Designing an antibody Fv against a HicA family toxin

An arginine stands out on this site, on a loop beside a phenylalanine and next to a stretch of helices. The target is a type II toxin-antitoxin system HicA family toxin from Mesoflavibacter zeaxanthinifaciens subsp. sabulilitoris. All structures and outcomes here came from computer prediction, and none was measured in an assay.

Target sequence: MGNNRPIKLKDWIKFLKAHKCNRKRHNGTSHEHWKCPNCFRTITFRSQYKEIPAMHLKTNLTTMGYDLNYLYTWLDNN

Starting Fv: VH: QVQLQQSDAELVKPGASVKISCKASGYDFTYLIIHWAKQKPEQGLEWIGYISTIFIFIKYNEKFKGKATLTADKSSSTAYMQLNSLTSEDSAVYFCKRHDPDHWGQGTTLTVSS VL: DIQMTQSPASLSVSVGETVTITCRASENLLDFLAWYQQKQGKSPQLLVYAASKRADGVPSRFSGSGSGTQYSLKINSLQSEDFGSYYCQHNFFGPHTFGGGTRLEIK

Predicted structure:
């Protein structure tokens, strides 16, 4: 498994939904804002491209308390 | 007010087992990930692993597989770490923590002595 | 496992000085790195996450920088409450290894 593999936007959203995160607002901008349970900070990412580089997920994964290994493992099994 | 309250210090003999608790309050425990770390006196920190309560997923540092067992009880909002086959090398302060906001338990001192 | 080499191991400085602590990783971390402060007898507290983002409530005199395999924590205009130990930690692949720590002492 590559340590900087980009993921599809749809897979990132699937991951967020499975972890009970909810979209808050989307008024036609390229940035989505989501809230996860028990997280103080919001999850923010660009939704205008079909793939997301691993580096762009670092803040969000840190907020959720996970790492890329968890994300890739979860995606490979779901 | 959000808190992680750990169980009291333990003094135990070699070969015994101990179970350290980490009680969460002010959180919905169903959607929580708890990390555990070890700090020996005059030494740095070592990451032990985490437990995620949403899928009951457990990740261990390979060094601690067999030594540590992570569990959680939703009804009491408490995460646990059991340490087995204790030796003097297990004497340390053990912390539980969560990520956002950054909250650490107060630490549990384990002393293993003959 | 990703090795984390932190330097210096200890540092003796005066209030008002600027210090830099470094952390070198054996692999590219893609900025999956945090800095913690630990005062004696206390639990660690998060200063910086994602290499450069300051945690809520952390004074602006603390800043994180770097990328790839080399990261730094800078403390500008050191205050008396800043003395203690500092650790880096990655949250990338494998065990979330900590650096060896830096003890910051008053000169």
């Amino acid at each position: 498994m590559g340590n900087n593999r980009p993921i599809k936007l749809k897979d990132w959203i699937k991951f967020l939904k499975a972890h009970k995160c909810n979209r808050k607002r989307h008024n036609g901008t390229s940035h989505e804002h989501w809230k996860c349970p028990n997280c103080f900070r919001t999850i923010t990412f660009r939704s205008q491209y079909k793939e997301i580089p691993a580096m762009h997920l670092k803040t969000n994964l840190t907020t959720m308390g996970y790492d890329l290994n968890y994300l890739y493992t979860w995606l490979d099994n779901n | 007010q959000v808190q992680l309250q750990q169980s009291d210090a333990e003094l135990v003999k070699p070969g015994a087992s101990v179970k350290i608790s980490c009680k969460a309050s002010g959180y919905d425990f169903t959607y929580l990930i708890i990390h555990w770390a070890k700090q020996k006196p005059e030494q740095g920190l070592e990451w032990i692993g985490y437990i995620s309560t949403i899928f009951i997923f457990i990740k261990y540092n390979e060094k601690f597989k067999g030594k540590a067992t992570l569990t959680a009880d939703k009804s009491s909002s408490t995460a646990y770490m059991q340490l087995n086959s204790l030796t003097s090398e297990d004497s340390a302060v053990y912390f539980c923590k969560r990520h956002d906001p950054d909250h650490w338990g107060q630490g549990t001192t384990l002393t293993v002595s003959s | 496992d990703i090795q984390m080499t932190q330097s210096p191991a200890s540092l003796s400085v005066s209030v008002g000085e600027t210090v830099t602590i470094t952390c070198r990783a054996s692999e590219n971390l893609l900025d999956f790195l945090a800095w913690y402060q630990q005062k004696q007898g206390k639990s660690p507290q998060l200063l910086v996450y994602a290499a450069s983002k300051r945690a809520d409530g952390v004074p602006s005199r603390f800043s994180g920088s770097g990328s790839g395999t080399q990261y730094s924590l800078k403390i500008n205009s050191l205050q008396s409450e800043d003395f203690g130990s500092y650790y880096c930690q990655h949250n990338f692949f494998g065990p979330h290894t900590f650096g060896g720590g830096t003890r910051l002492e008053i000169k």

Numbering runs sequentially along each chain. Antibody residues are marked heavy or light, and the rest belong to the target.

1. The first candidate changed heavy H99, which lay in CDR-H3 against target T63 and G65, to tyrosine. With H99Y, predicted binding went up, and this became the best design so far. The tyrosine rested on T62 and G65, and light D31 gained a salt bridge to target K58. The larger ring probably covered this helix end more fully, as glycine leaves room for a flat side chain.

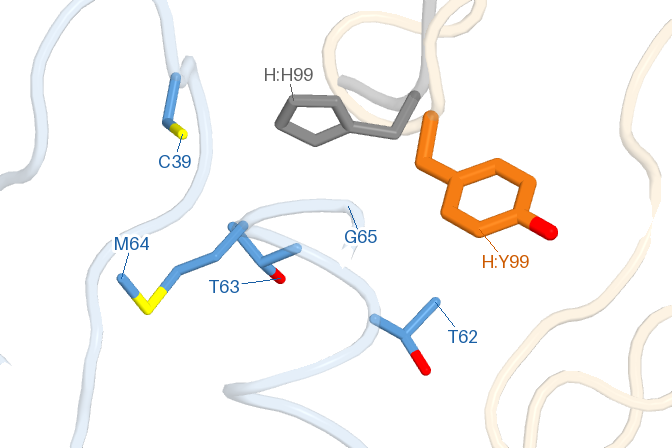
Heavy H99Y near target T62, T63 and G65, with the old side chain gray, the new one orange and target residues blue. Each close-up shows one of several predicted models, with close polar atoms joined by dashes; the text counts only contacts that most of the models share.

2. Light A50S and N91Q altered a CDR-L2 alanine touching target K58 and a CDR-L3 asparagine hydrogen-bonded to T62. Next to the best design so far, this candidate was predicted to bind far worse. The serine only grazed R41, the glutamine only grazed T62, and the Fv moved, breaking the bond from heavy H35 to the G65 backbone. Glutamine may have been too long, though either change could have been responsible.

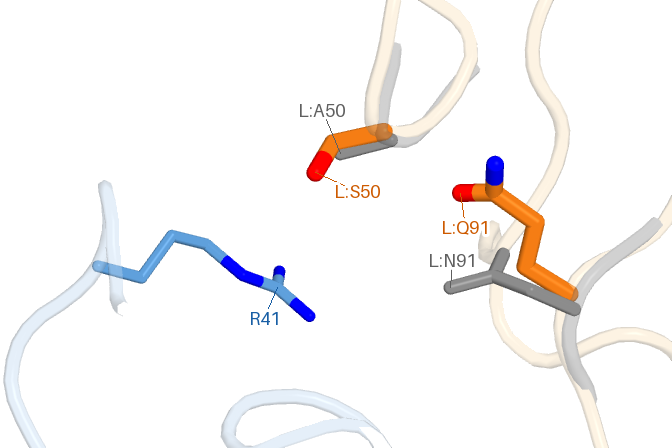
Light N91Q and A50S with target R41, the two designs superimposed.

3. Heavy Y50V replaced a CDR-H2 ring lying against target Y66, while light F92E replaced one that touched N3 and L68 and shared a backbone hydrogen bond with L68. Following these changes, the complex showed severely impaired predicted binding. No reliable arrangement emerged. Losing aromatic contact and putting a charge beside a leucine were both plausible causes.

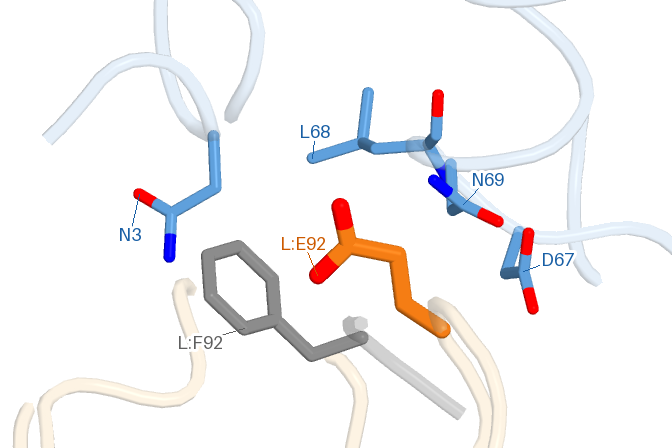
Light F92E near target N3, D67, L68 and N69, the two designs superimposed.

4. Heavy F55I changed a CDR-H2 phenylalanine resting on target A18 and H19. This candidate fell far short of the best design so far in predicted binding. The Fv could not be placed with confidence. Isoleucine is also hydrophobic, so the ring's reach and flat face were probably what mattered.

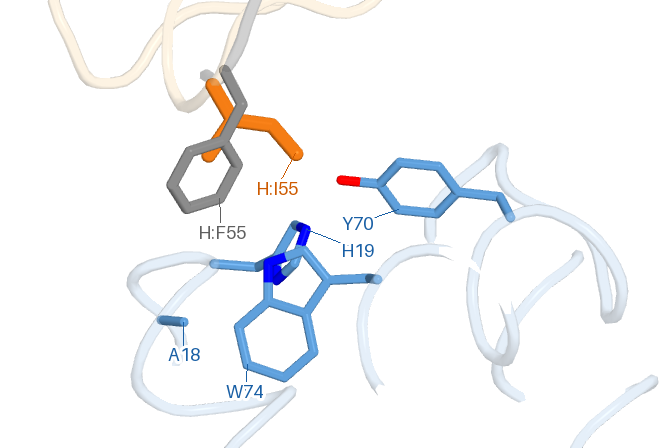
Heavy F55I near target A18, H19, Y70 and W74.

5. Heavy D28Y was paired with light F32W. The aspartate's backbone had bonded to target N38, and the phenylalanine had nestled among L57, K58, L61 and L68. Predicted binding dropped sharply, and no dependable complex was found. Tryptophan may have overfilled that hydrophobic patch, but the tyrosine could also have been at fault.

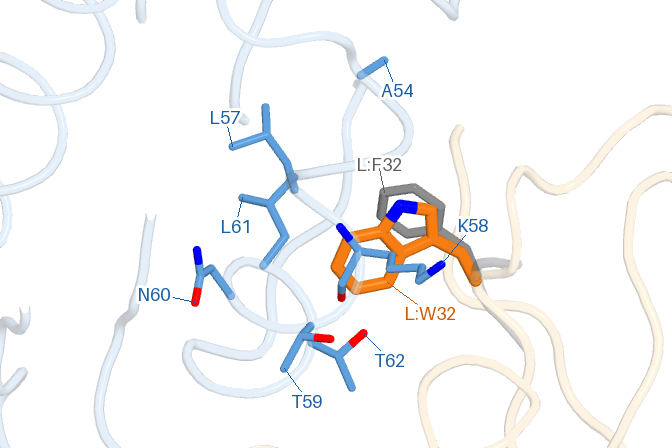
Light F32W near target L57, K58 and L61, the two designs superimposed.

6. Heavy D28N and R98T changed CDR-H1 and CDR-H3 residues that both hydrogen-bonded to target N38. The candidate was predicted to bind far worse than the best design so far. Neither new residue kept a steady contact, and the Fv repositioned, pulling heavy H35 and Y99 off G65. Threonine probably could not span the arginine's distance to the N38 backbone, although that change was not tested alone.

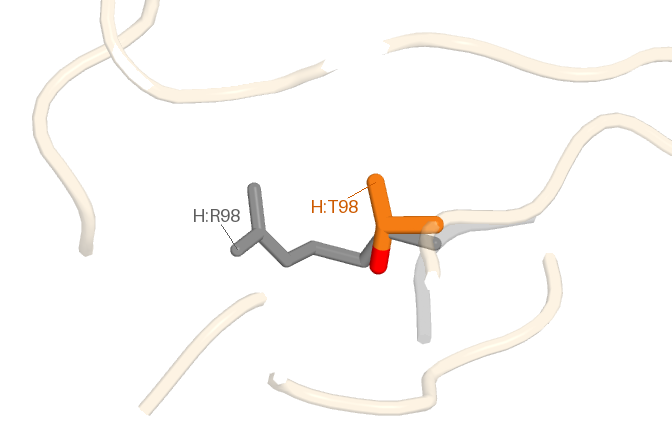
Heavy R98T, the two designs superimposed, with no target residue near enough to draw.

7. Light F92L and F93N replaced neighbouring CDR-L3 rings. Both had touched target N3 and L68, and light F93 also reached N69 and Y72. The complex showed improved predicted binding and became the best design so far. The leucine kept both the contact and the backbone bond with L68, the asparagine bonded to the N69 backbone, and light G94 gained a backbone bond to D67. Smaller side chains may together have let the loop settle closer, outweighing losses that included a salt bridge from heavy K59 to target D67.

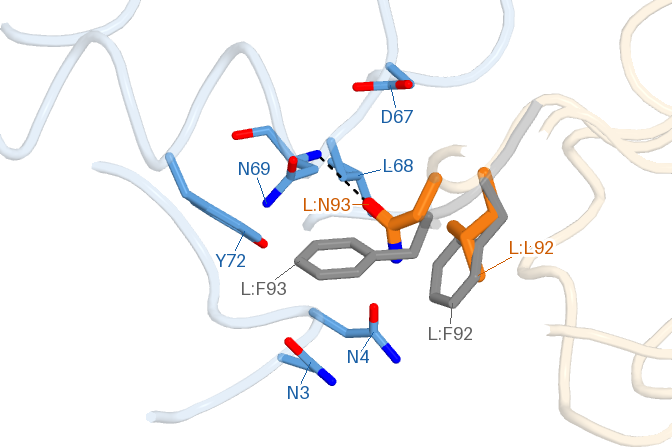
Light F92L and F93N near target N3, D67, L68, N69 and Y72.

8. Heavy D100G removed a CDR-H3 aspartate that formed a salt bridge with target R41, bonded to the F40 and R41 backbone, and touched T63. The candidate underperformed the best design so far in predicted binding. Glycine merely brushed T62 and T63, and heavy H35 lost its bond to G65. The carboxylate had probably anchored this loop by pairing with both the arginine and the backbone amides.

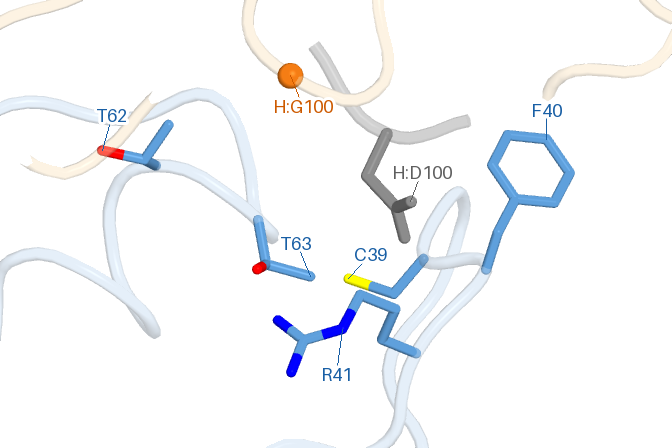
Heavy D100G near target F40, R41, T62 and T63.

9. Heavy F57Y added a hydroxyl to the CDR-H2 ring lying against target Y70. Predicted binding fell steeply. The tyrosine kept Y70, reached T73 and hydrogen-bonded to N69, but the Fv moved, and heavy D28, Y31 and H35 lost their bonds to N38 and G65. Accommodating the hydroxyl apparently cost more elsewhere than it gained locally.

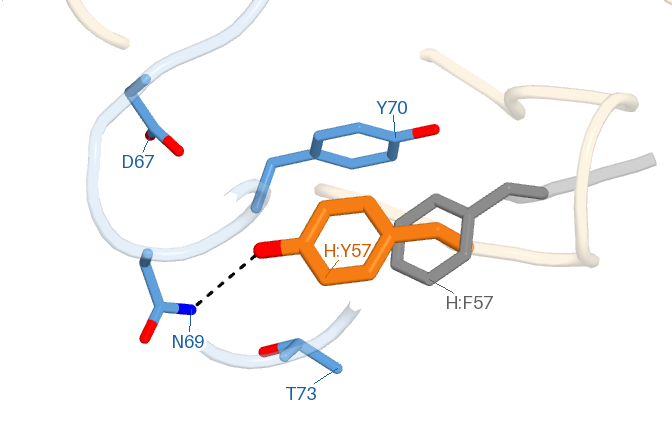
Heavy F57Y near target D67, N69, Y70 and T73.

10. Heavy Y31F came with light N91F. The CDR-H1 tyrosine had touched target K20 and P37, with its backbone bonded to N38, and the asparagine had bonded to T62. Against the best design so far, predicted binding was far worse. Heavy F31 kept those contacts, whereas light F91 touched T62 without a hydrogen bond. That made the light change the likelier cause, though this pair could not establish it.

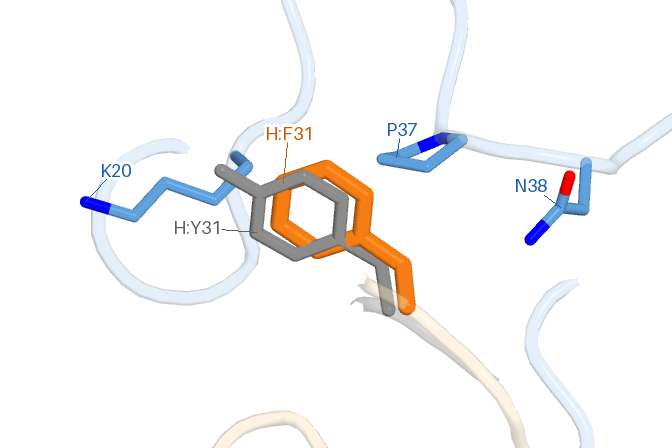
Heavy Y31F near target K20, P37 and N38.

11. Heavy L32F and F57Y changed residues lying against target N38 and Y70, respectively. The complex showed greatly impaired predicted binding. Both contacts survived, but the Fv shifted and the bonds from heavy D28 to N38 and heavy H35 to G65 broke. This resembled F57Y alone, so the effect of L32F remained unclear.

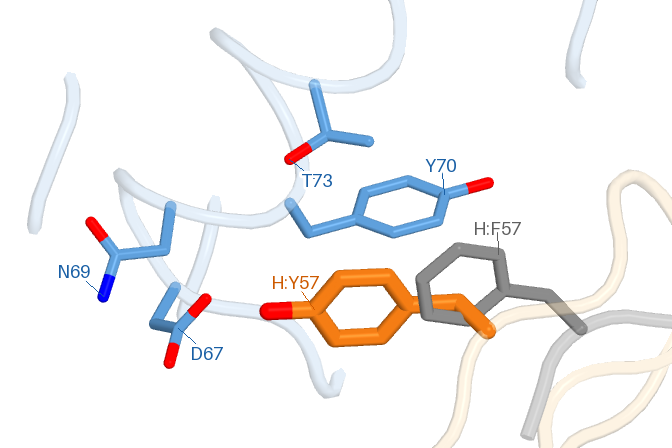
Heavy F57Y, from the candidate also carrying L32F, near target N69, Y70 and T73.

12. Heavy Y27W, at a CDR-H1 ring touching target N38, was combined with heavy F57Y, at the ring touching Y70. This candidate trailed the best design so far by a wide margin in predicted binding. The tryptophan found no stable partner, and the displaced Fv again lost bonds to N38 and G65. F57Y was probably enough to explain it.

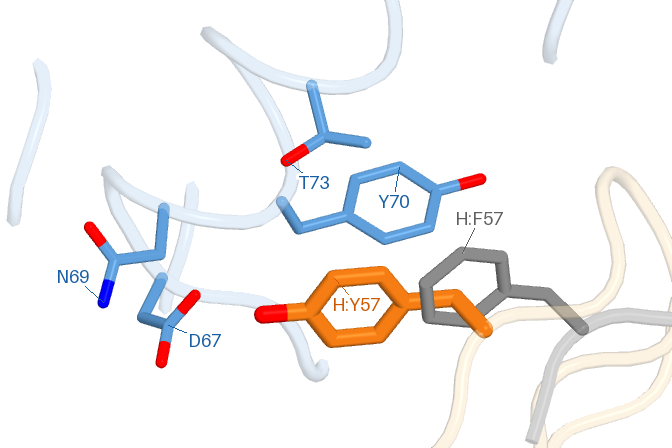
Heavy F57Y, from the candidate also carrying Y27W, near target N69, Y70 and T73.

13. Light N91F alone replaced the asparagine bonded to target T62. Predicted binding went down. The ring touched T62 but could not hydrogen-bond to it, and heavy Y99 lost its own T62 contact. Together with the glutamine candidate, this suggested a preference for a short polar side chain.

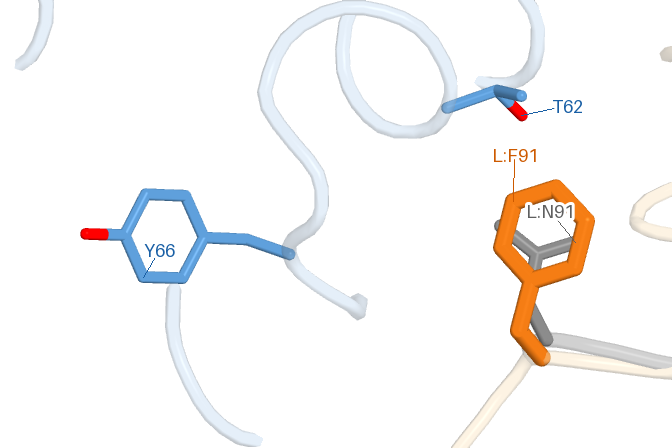
Light N91F near target T62 and Y66.

14. Heavy I33P changed a CDR-H1 isoleucine resting against target Y66. The candidate was predicted to bind about as well as the best design so far, and was not carried forward. Proline touched G65 and Y66, and small gains elsewhere seemingly offset lost backbone bonds to N38 and D67. A compact nonpolar residue appeared sufficient here.

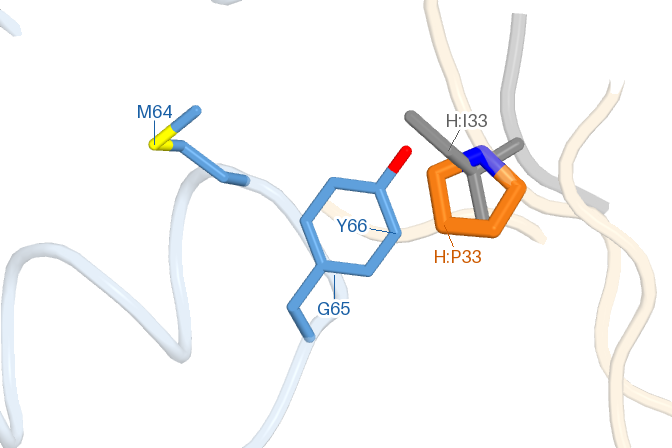
Heavy I33P near target M64, G65 and Y66.

15. Heavy Y31F alone removed the hydroxyl from the ring touching target K20 and P37. The complex showed essentially unchanged predicted binding, and the change was not kept. Those contacts and the backbone bond to N38 persisted, so the hydroxyl seemed dispensable. This pointed to light N91F as the main liability in candidate 10, without explaining why that pair fared worse than N91F alone.

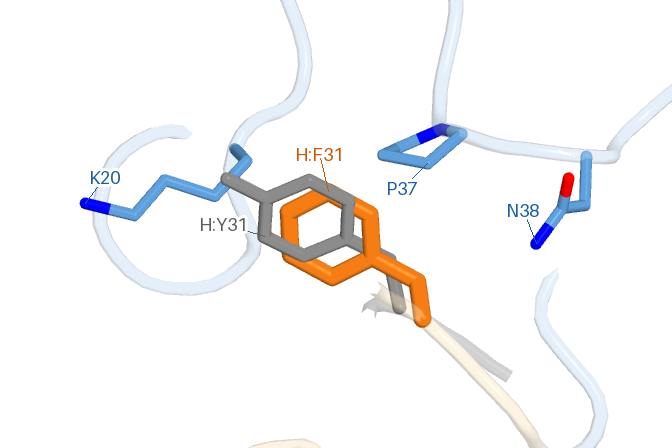
Heavy Y31F as a single change near target K20, P37 and N38.

16. Heavy D100N neutralized the partner of target R41, and light H96W replaced a CDR-L3 histidine hydrogen-bonded to D67. The candidate fell far behind the best design so far in predicted binding, and no trustworthy complex was obtained. The lost charge, the added bulk or both could have been to blame.

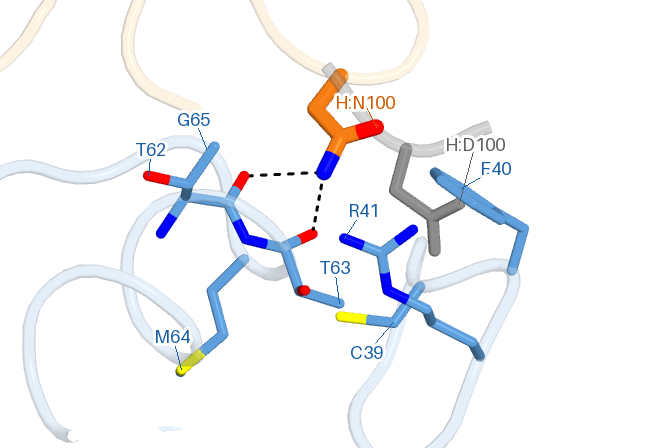
Heavy D100N near target F40, R41 and T63.

The best design overall was candidate 7, carrying heavy H99Y with light F92L and F93N. Its interface was modelled with confidence, and it was predicted to bind far better than the start.

Final Fv: VH: QVQLQQSDAELVKPGASVKISCKASGYDFTYLIIHWAKQKPEQGLEWIGYISTIFIFIKYNEKFKGKATLTADKSSSTAYMQLNSLTSEDSAVYFCKRYDPDHWGQGTTLTVSS VL: DIQMTQSPASLSVSVGETVTITCRASENLLDFLAWYQQKQGKSPQLLVYAASKRADGVPSRFSGSGSGTQYSLKINSLQSEDFGSYYCQHNLNGPHTFGGGTRLEIK

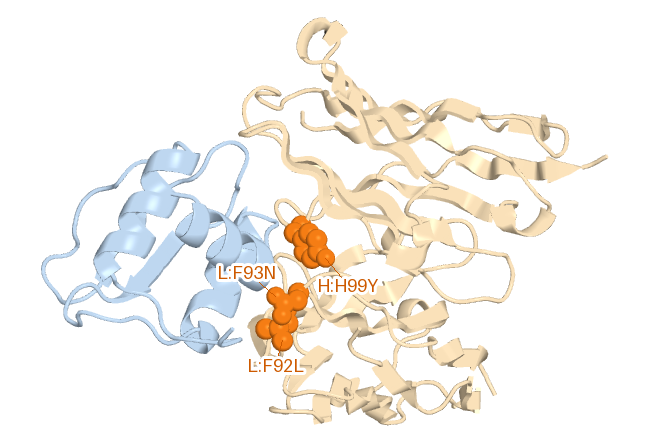
The final complex, target pale blue and Fv pale orange, with side chains that differ from the start as orange spheres.

For this target, the predictions favored an aspartate at heavy 100 facing R41, a tyrosine at heavy 99 over T62 and G65, and an asparagine at light 91 bonding to T62. They favored phenylalanine at heavy 55 against A18 and H19, and at heavy 57 against Y70. As a pair, leucine and asparagine at light 92 and 93 suited the D67 to N69 stretch better than two rings. Heavy 31 accepted tyrosine or phenylalanine, and heavy 33 accepted isoleucine or proline.

The predictions argued against isoleucine at heavy 55, a hydroxyl at heavy 57, glycine at heavy 100 and a ring at light 91. Heavy Y50 and R98 and light F32 and H96 also looked worth keeping, though they were changed only in pairs. Above all, the predictions favored preserving the Fv's seat on N38 and G65: every candidate that shifted lost the bond from heavy H35 to G65, and new contacts elsewhere never made up for the move.